The target was the flagellar secretion chaperone FliS from unclassified Candidatus Arthromitus.

Target sequence: MLNARDTYKNSSINNVSKEKLLIMLVEGGVKFCKIAKLAFKTNNLKEIHTNLVKAQDIFYELMITLDTEKGGVWAENLKSIYAFIIDRLSRCNIEKNEAILDEVFPVVQEVNDMWQEVYKKVVNSK

Starting minibinder sequence: KLKKKDKKELLERFKRLIKKLWEKVKKLSKEEARFFLQVMKDAFTSAFNPKAEERYFDRKEKKKR

Co-folded model of the target and the binder:
């Protein structure tokens, strides 16, 4: 089973900027949540578990790599959001309760959209 | 299990927190946005490229040994 880090290594990491790697990670978090949502529809407990764990691993990686000394209060707040996502995904997996995933998924999407906006500001000349 | 009302309050709290983060992000200049990416990029690079120093736990600084 590939983890998120191995997956991005296999996608020609040498040709991808390090900022793009961050973007690919947050997109991966959304992807694994979507796959888990689909797995709930077929009650595929193994796929639910596998993909919720993959999503948790991504947000854990994002959380531990966040430099709160450089990012200050904004980074501390974002770290709290990552911890919330991890907790809700873990509880969703333990209870096998799709409603928990449905409640946290918009938060996951907002985190992804926010980093996409930051990335756009850097890569766009405007 | 959390009460239904408590679950709603927790979720709404984090939605408000995200709105605060978004307001900061939308106001970022290009230079500030570059700084935000570097806050994640620097740590991310270290974690994503496992250099051959894993025998030193992550708490050890990268000194010559």
């Amino acid at each position: 089973m590939l983890n998120a880090r191995d997956t991005y290594k296999n996608s020609s990491i040498n040709n991808v900027s390090k900022e793009k790697l961050l973007i690919m990670l947050v997109e991966g978090g959304v992807k694994f949540c979507k796959i888990a949502k689909l797995a709930f529809k077929t009650n595929n407990l193994k796929e639910i578990h596998t993909n919720l764990v993959k999503a948790q691993d991504i947000f854990y990686e994002l959380m531990i790599t966040l430099d709160t000394e450089k990012g200050g209060v904004w980074a501390e707040n974002l770290k709290s959001i990552y911890a919330f996502i991890i907790d809700r995904l873990s509880r969703c997996n333990i209870e096998k309760n799709e409603a928990i995933l449905d409640e946290v998924f918009p938060v996951v999407q907002e985190v992804n959209d926010m980093w996409q906006e930051v990335y756009k500001k850097v890569v766009n000349s405007k | 299990k959390l009460k239904k009302k408590d679950k709603k309050e927790l979720l709404e709290r984090f939605k408000r927190l995200i709105k605060k983060l978004w307001e900061k992000v939308k106001k970022l200049s290009k230079e500030e946005a570059r700084f935000f990416l570097q806050v994640m990029k620097d740590a991310f690079t270290s974690a994503f490229n496992p250099k051959a120093e894993e025998r030193y736990f992550d708490r050890k600084e990268k000194k010559k040994r």

All structures and binding outcomes described here were predicted by computation, and none was measured experimentally.

Round 1 introduced L10I and I18R in the binder's first helix and F36V in its second. The starting design, the initial incumbent, could not be placed reliably on FliS, so the old residues had no assignable partners. Predicted affinity fell. The variant's placement was also uncertain, leaving the loss unexplained.

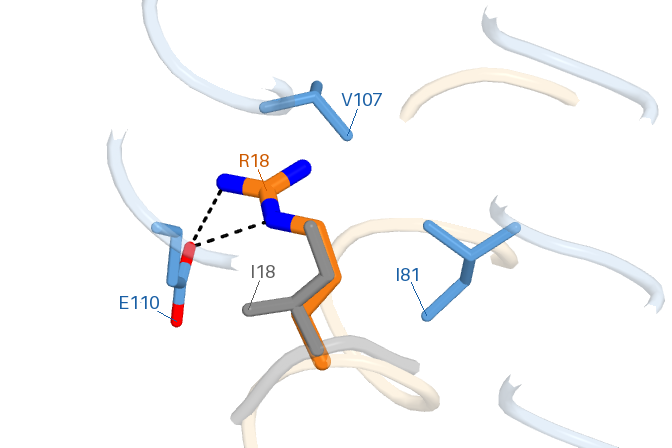
The I18R edit is shown near target Ile81, Val107 and Glu110, with the old side chain gray, the new one orange and target residues blue. These views use one predicted model apiece and draw its polar contacts as dashes; some don't hold up in repeat predictions, and the text doesn't count them.

Round 2 combined K26L in the first helix, L28F in the following loop, and A33L and F36T in the second helix, all without known contacts. The set was computed to be unfavorable, and no dependable binding mode emerged. As in round 1, the binder had lost Phe36 to a smaller side chain, but neither round isolated that change.

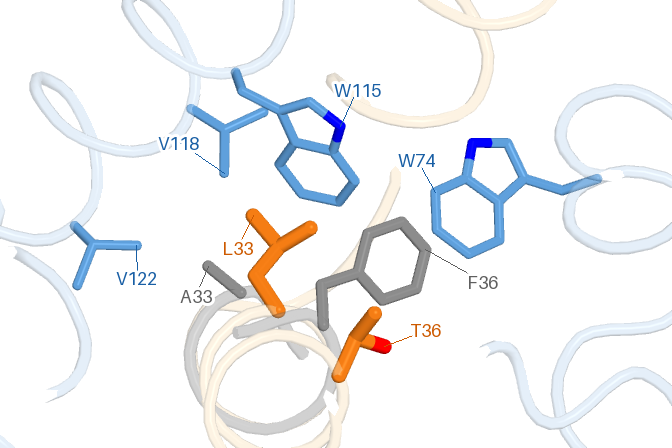
F36T and A33L are shown with target Trp74, Trp115, Val118 and Val122, the old binder overlaid on the new pose.

In round 3, K51Y replaced a third-helix lysine that had no established partner. The edit was predicted to be neutral and was not kept. The position of the tyrosine relative to FliS was equally unresolved.

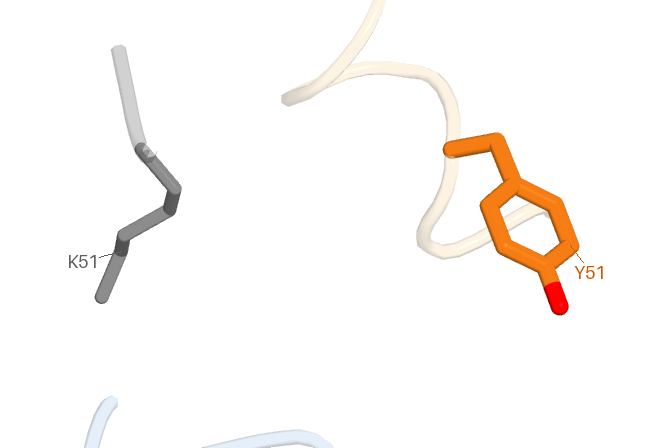
K51Y is shown with the old binder overlaid on the new pose and no target residue close enough to draw.

Round 4 made F14M and L21D in the first helix, R34M in the second and P50L in the third, none at a defined contact. Predicted affinity was essentially unchanged, and the incumbent stayed. With neither design reliably docked, this said little about what a formed interface would tolerate.

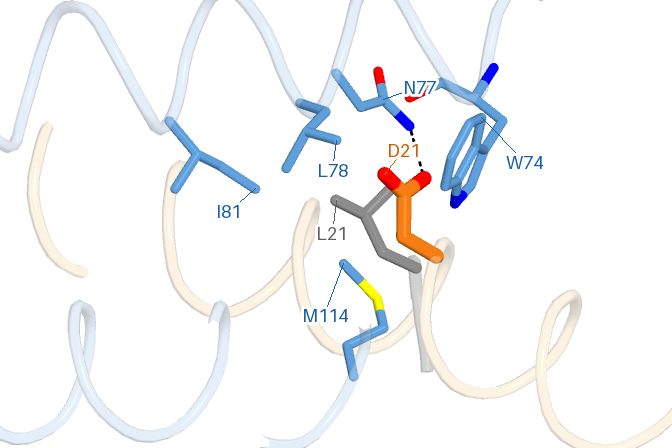
L21D is shown among target Trp74, Asn77, Leu78, Ile81 and Met114.

Round 5 tested A33P alone, at a second-helix alanine with no identifiable contacts. It was predicted to be deleterious. The complex remained ill defined, although proline lacks a backbone amide hydrogen and may have disturbed the helix.

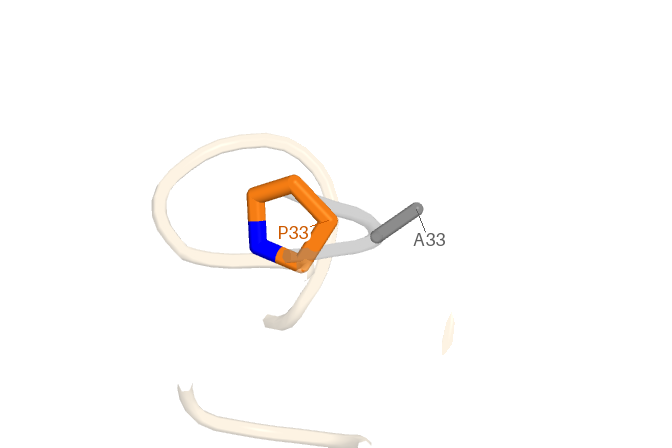
A33P is shown with the old binder overlaid on the new pose and no target residue within drawing range.

Round 6 joined L10F and L21F in the first helix to A33K and R34Q in the second, where partners were likewise unknown. The variant was inferior by the score and yielded no trustworthy contacts. Every replacement of binder Ala33 had accompanied a loss, perhaps reflecting a preference for a small, helix-forming residue.

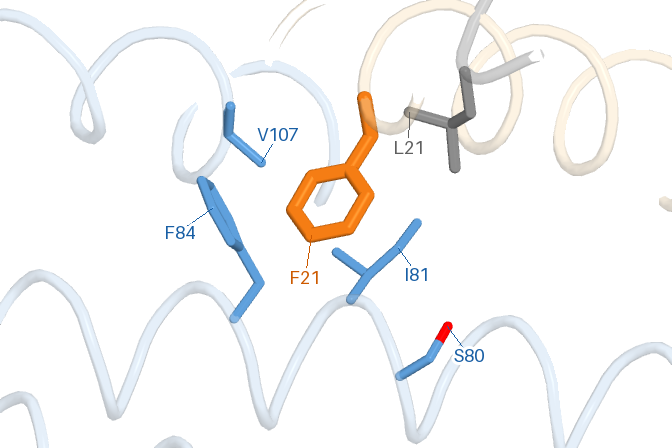
L21F is shown near target Ser80, Ile81, Phe84 and Val107, the old binder overlaid on the new pose.

In round 7, F44Y added a hydroxyl to a phenylalanine of undetermined contacts in the loop after the second helix. The edit was computed to be neutral and was dropped. Docking was still too uncertain to interpret.

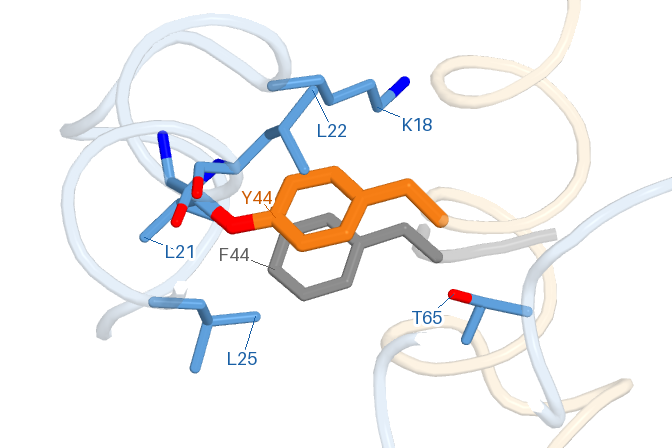
F44Y is shown with target Lys18, Leu21, Leu22, Leu25 and Thr65.

Round 8 exchanged leucines and phenylalanines of unknown contacts, through L11F and L21F in the first helix, F44L in the loop and F48L in the third helix. These edits were predicted to diminish binding. Hydrophobic character was preserved, so side-chain shape may have mattered, but there was no credible interface against which to check this.

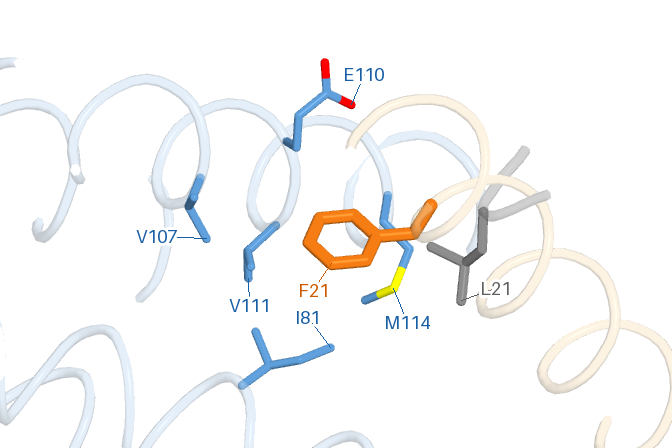
L21F is shown near target Ile81, Val107, Glu110, Val111 and Met114, the old binder overlaid on the new pose.

Round 9 comprised V25N in the first helix and K30D and D42I in the second, again without assigned partners. Predicted affinity declined. The variant had no settled orientation on FliS to explain why, and the starting design remained the incumbent.

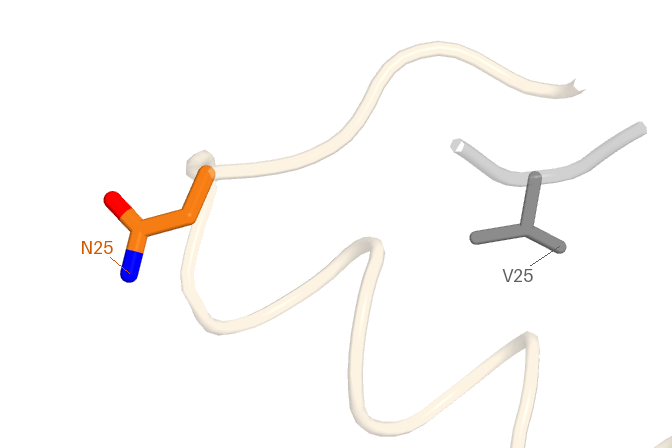
V25N is shown with the old binder overlaid on the new pose and no target residue near enough to draw.

Round 10 replaced hydrophobic residues of undefined contacts, with I18A and W22K in the first helix and F35R in the second. The combination was predicted to be beneficial and became the incumbent, now with a defined interface. Binder Ala18 lay against target Glu110, while binder Lys22 formed salt bridges with target Glu110 and Asp113 and rested on Asp113 and Met114. Binder Arg35 had no persistent partner. A lysine beside a small neighbor plausibly suited this acidic patch better than tryptophan and isoleucine, although the edits were not tested separately.

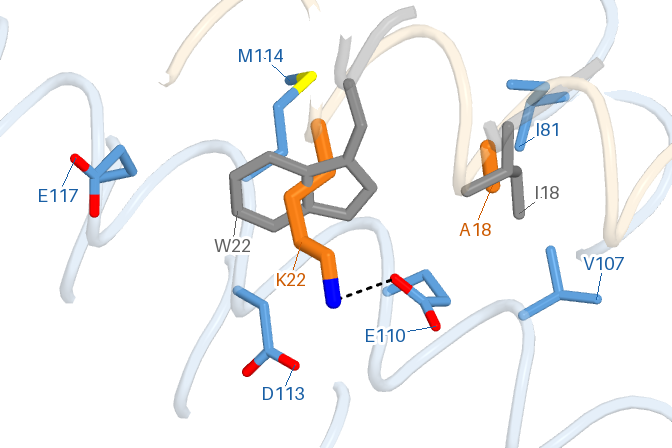
W22K and I18A are shown with target Ile81, Val107, Glu110, Asp113, Met114 and Glu117.

Round 11 applied L10P, M40T, N49M and Y56F. Binder Leu10, in the first helix, had contacted target Phe84, and Met40, in the second, target Leu66 and Trp115. In the binder's third helix, Asn49 had no regular partner and Tyr56 only grazed target Leu25. Predicted affinity rose, and all four edits were carried forward.

Binder Phe56 now nestled against target Met24, Leu25, Gly28, Phe32 and Ile58, and binder Met49 reached target Ile13 and Leu21. Binder Pro10 and Thr40 made only marginal contacts, and binder Lys41 lost its packing with target Asp67. Removing polar groups from the third helix probably improved its fit to this hydrophobic surface enough to outweigh those losses.

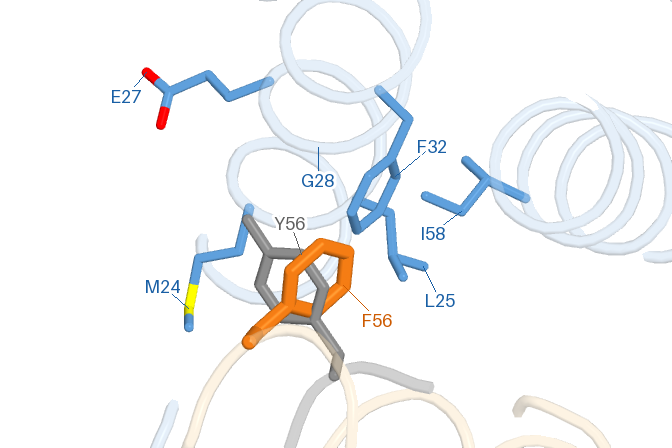
Y56F is shown with target Met24, Leu25, Glu27, Gly28, Phe32 and Ile58.

Round 12 made A18G in the first helix and R34N and V39P in the second. Binder Ala18 had rested on target Glu110, Arg34 had brushed target Val122, and Val39 had touched target Gly71 and shared a backbone-to-backbone hydrogen bond with target Asp67. The set was computed to be strongly unfavorable and was discarded.

Binder Pro39 still met target Asp67, but without the hydrogen bond, and Gly18 only skimmed target Ile81 and Glu110. Binder Phe56 lost target Phe32. Closer contact between binder Asn34 and target Val122, and new packing by binder Thr40 and Phe44, did not compensate. The missing backbone bond and the poor helix propensity of glycine and proline were likely causes, though their shares could not be separated.

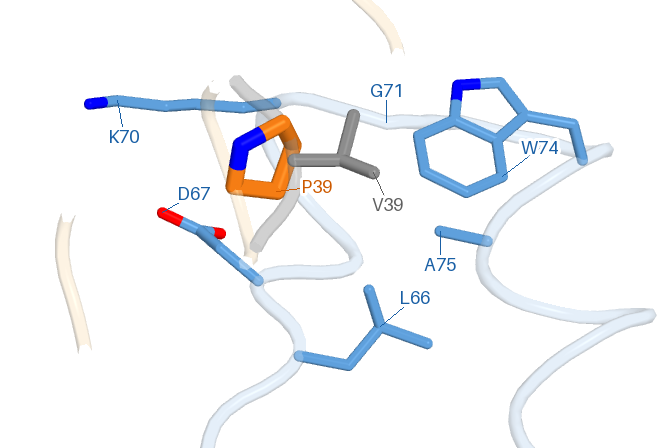
V39P is shown with target Leu66, Asp67, Lys70, Gly71, Trp74 and Ala75.

Round 13 altered the first helix with L11A, R13K and K19M. Binder Leu11 had contacted target Phe84 and Glu103, Arg13 had no lasting partner, and Lys19 lightly touched target Glu110. Predicted affinity held level, so the incumbent was retained. Binder Ala11 kept the same partners, Lys13 remained free, and Met19 sat more closely against target Glu110. Packing gained by binder Pro10 and Phe14 may have been offset by the loss of the salt bridge between binder Lys22 and target Asp113.

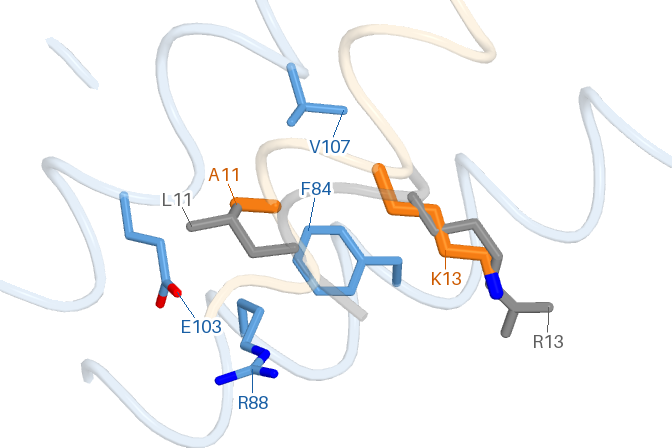
L11A and R13K are shown with target Phe84, Arg88, Glu103 and Val107.

Round 14 paired L17E in the first helix with E53L and E54L in the third. Binder Leu17 had lain against target Asn77 and Ile81, and Glu53 against target Ile13, whereas Glu54 had no consistent contact. The edits were predicted to be neutral and were not adopted. Binder Glu17 kept only target Ile81, while Leu53 and Leu54 met target Leu25 and Ile13, respectively. Binder Arg55 lost its salt bridge with target Asp57, and Phe56 traded target Ile58 for Lys31. The third helix seemed to have exchanged contacts without net gain.

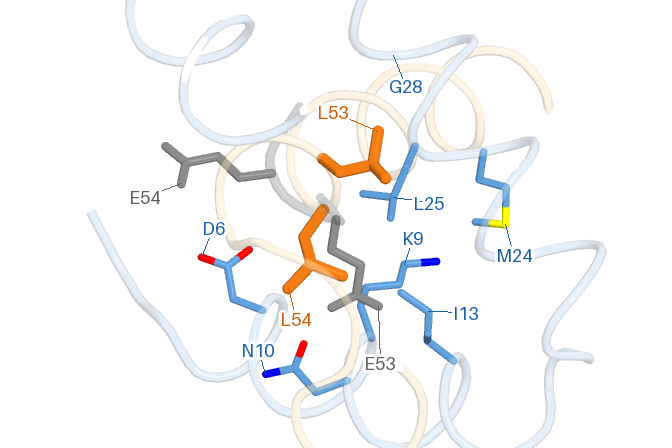
E53L and E54L are shown with target Asp6, Lys9, Asn10, Ile13, Met24, Leu25 and Gly28, the old binder overlaid on the new pose.

Round 15 tested K41I alone. This second-helix lysine had leaned on target Thr65, their backbones joined by a hydrogen bond. The edit was predicted to boost binding and entered the incumbent. Binder Ile41 instead engaged target Lys18, Glu19 and Leu22, and nearby binder Phe44 gained packing and a backbone hydrogen bond with target Lys18. Isoleucine probably suited the leucine and the aliphatic stems of these charged residues, while also removing a positive charge near target Lys18.

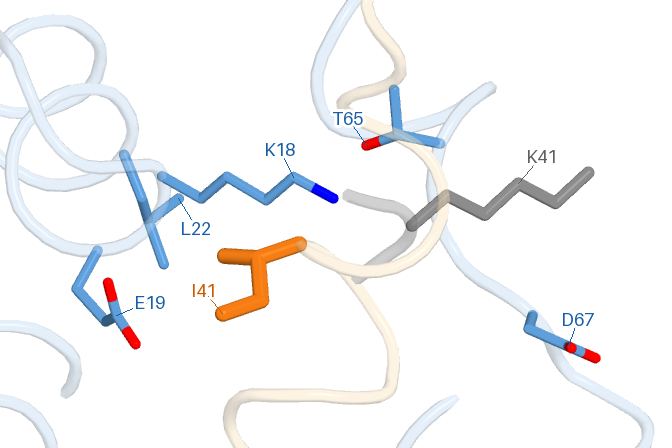
K41I is shown with target Lys18, Glu19, Leu22, Thr65 and Asp67.

Round 16 combined Q38D and V39S in the second helix with K51Y in the third. Binder Gln38 and Lys51 had no stable partners, while Val39 contacted target Asp67 and Gly71 and held the backbone bond to Asp67. The variant was superior by the score and replaced the incumbent.

Binder Ser39, unlike proline, preserved that bond, and it also touched target Lys70, which binder Asp38 approached only slightly. Binder Tyr51 settled against target Glu61. Elsewhere, binder Arg34 and Glu61 gained salt bridges with target Glu19 and Lys31, respectively, and binder Phe36 reached target Leu78. The gain may have come from these distributed adjustments. K51Y, neutral in round 3, might have needed an established interface to contribute, or might simply have accompanied useful edits.

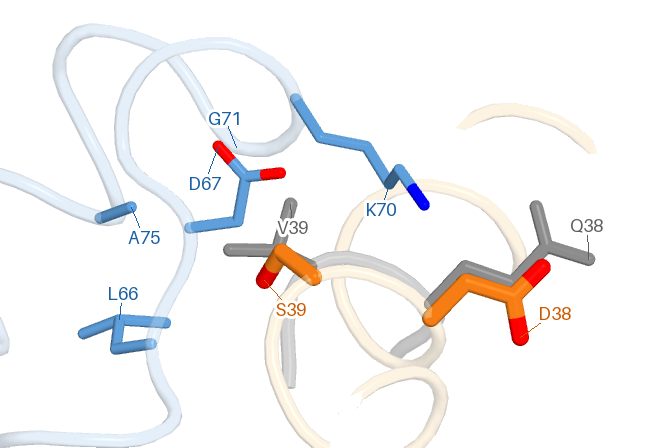
V39S and Q38D are shown with target Leu66, Asp67, Lys70, Gly71 and Ala75.

The round 16 design was the best overall, with a confidently modelled interface and predicted binding far above that of the start. It carried L10P, I18A, W22K, F35R, Q38D, V39S, M40T, K41I, N49M, K51Y and Y56F.

Final sequence: KLKKKDKKEPLERFKRLAKKLKEKVKKLSKEEARRFLDSTIDAFTSAFMPYAEERFFDRKEKKKR

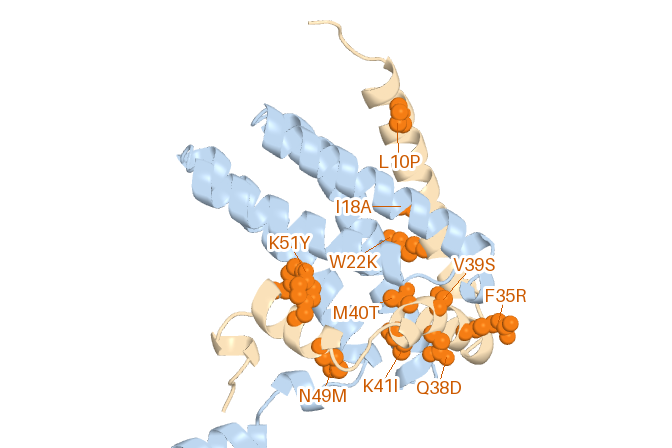
The whole final complex is shown with the target pale blue, the binder pale orange and side chains that differ from the start as orange spheres.

The predictions favored a binder that covered two hydrophobic surfaces of FliS. On one, binder Phe14, Leu17, Leu21, Val25, Phe36 and Leu37 spanned target Trp74, Leu78, Ile81, Phe84, Met114, Trp115 and Val118. On the other, binder Ile41, Phe44, Phe48, Met49, Phe56 and Phe57 covered target Leu21, Leu22, Met24, Leu25 and Ile58. Aliphatic or aromatic side chains suited these positions, with the clearest evidence for isoleucine at 41 and the rest inferred from contacts or grouped edits.

Around these surfaces, the models favored complementary charges: binder Lys22, beside a small Ala18, facing target Glu110 and Asp113, and binder Arg34, Asp42, Arg55 and Glu61 facing target Glu19, Lys70, Asp57 and Lys31, respectively. Binder position 39 appeared to need a backbone able to bond with target Asp67, as with valine or serine. The predictions argued against proline at binder position 33 and, less directly, against proline at 39, glycine at 18 and smaller replacements for Phe36.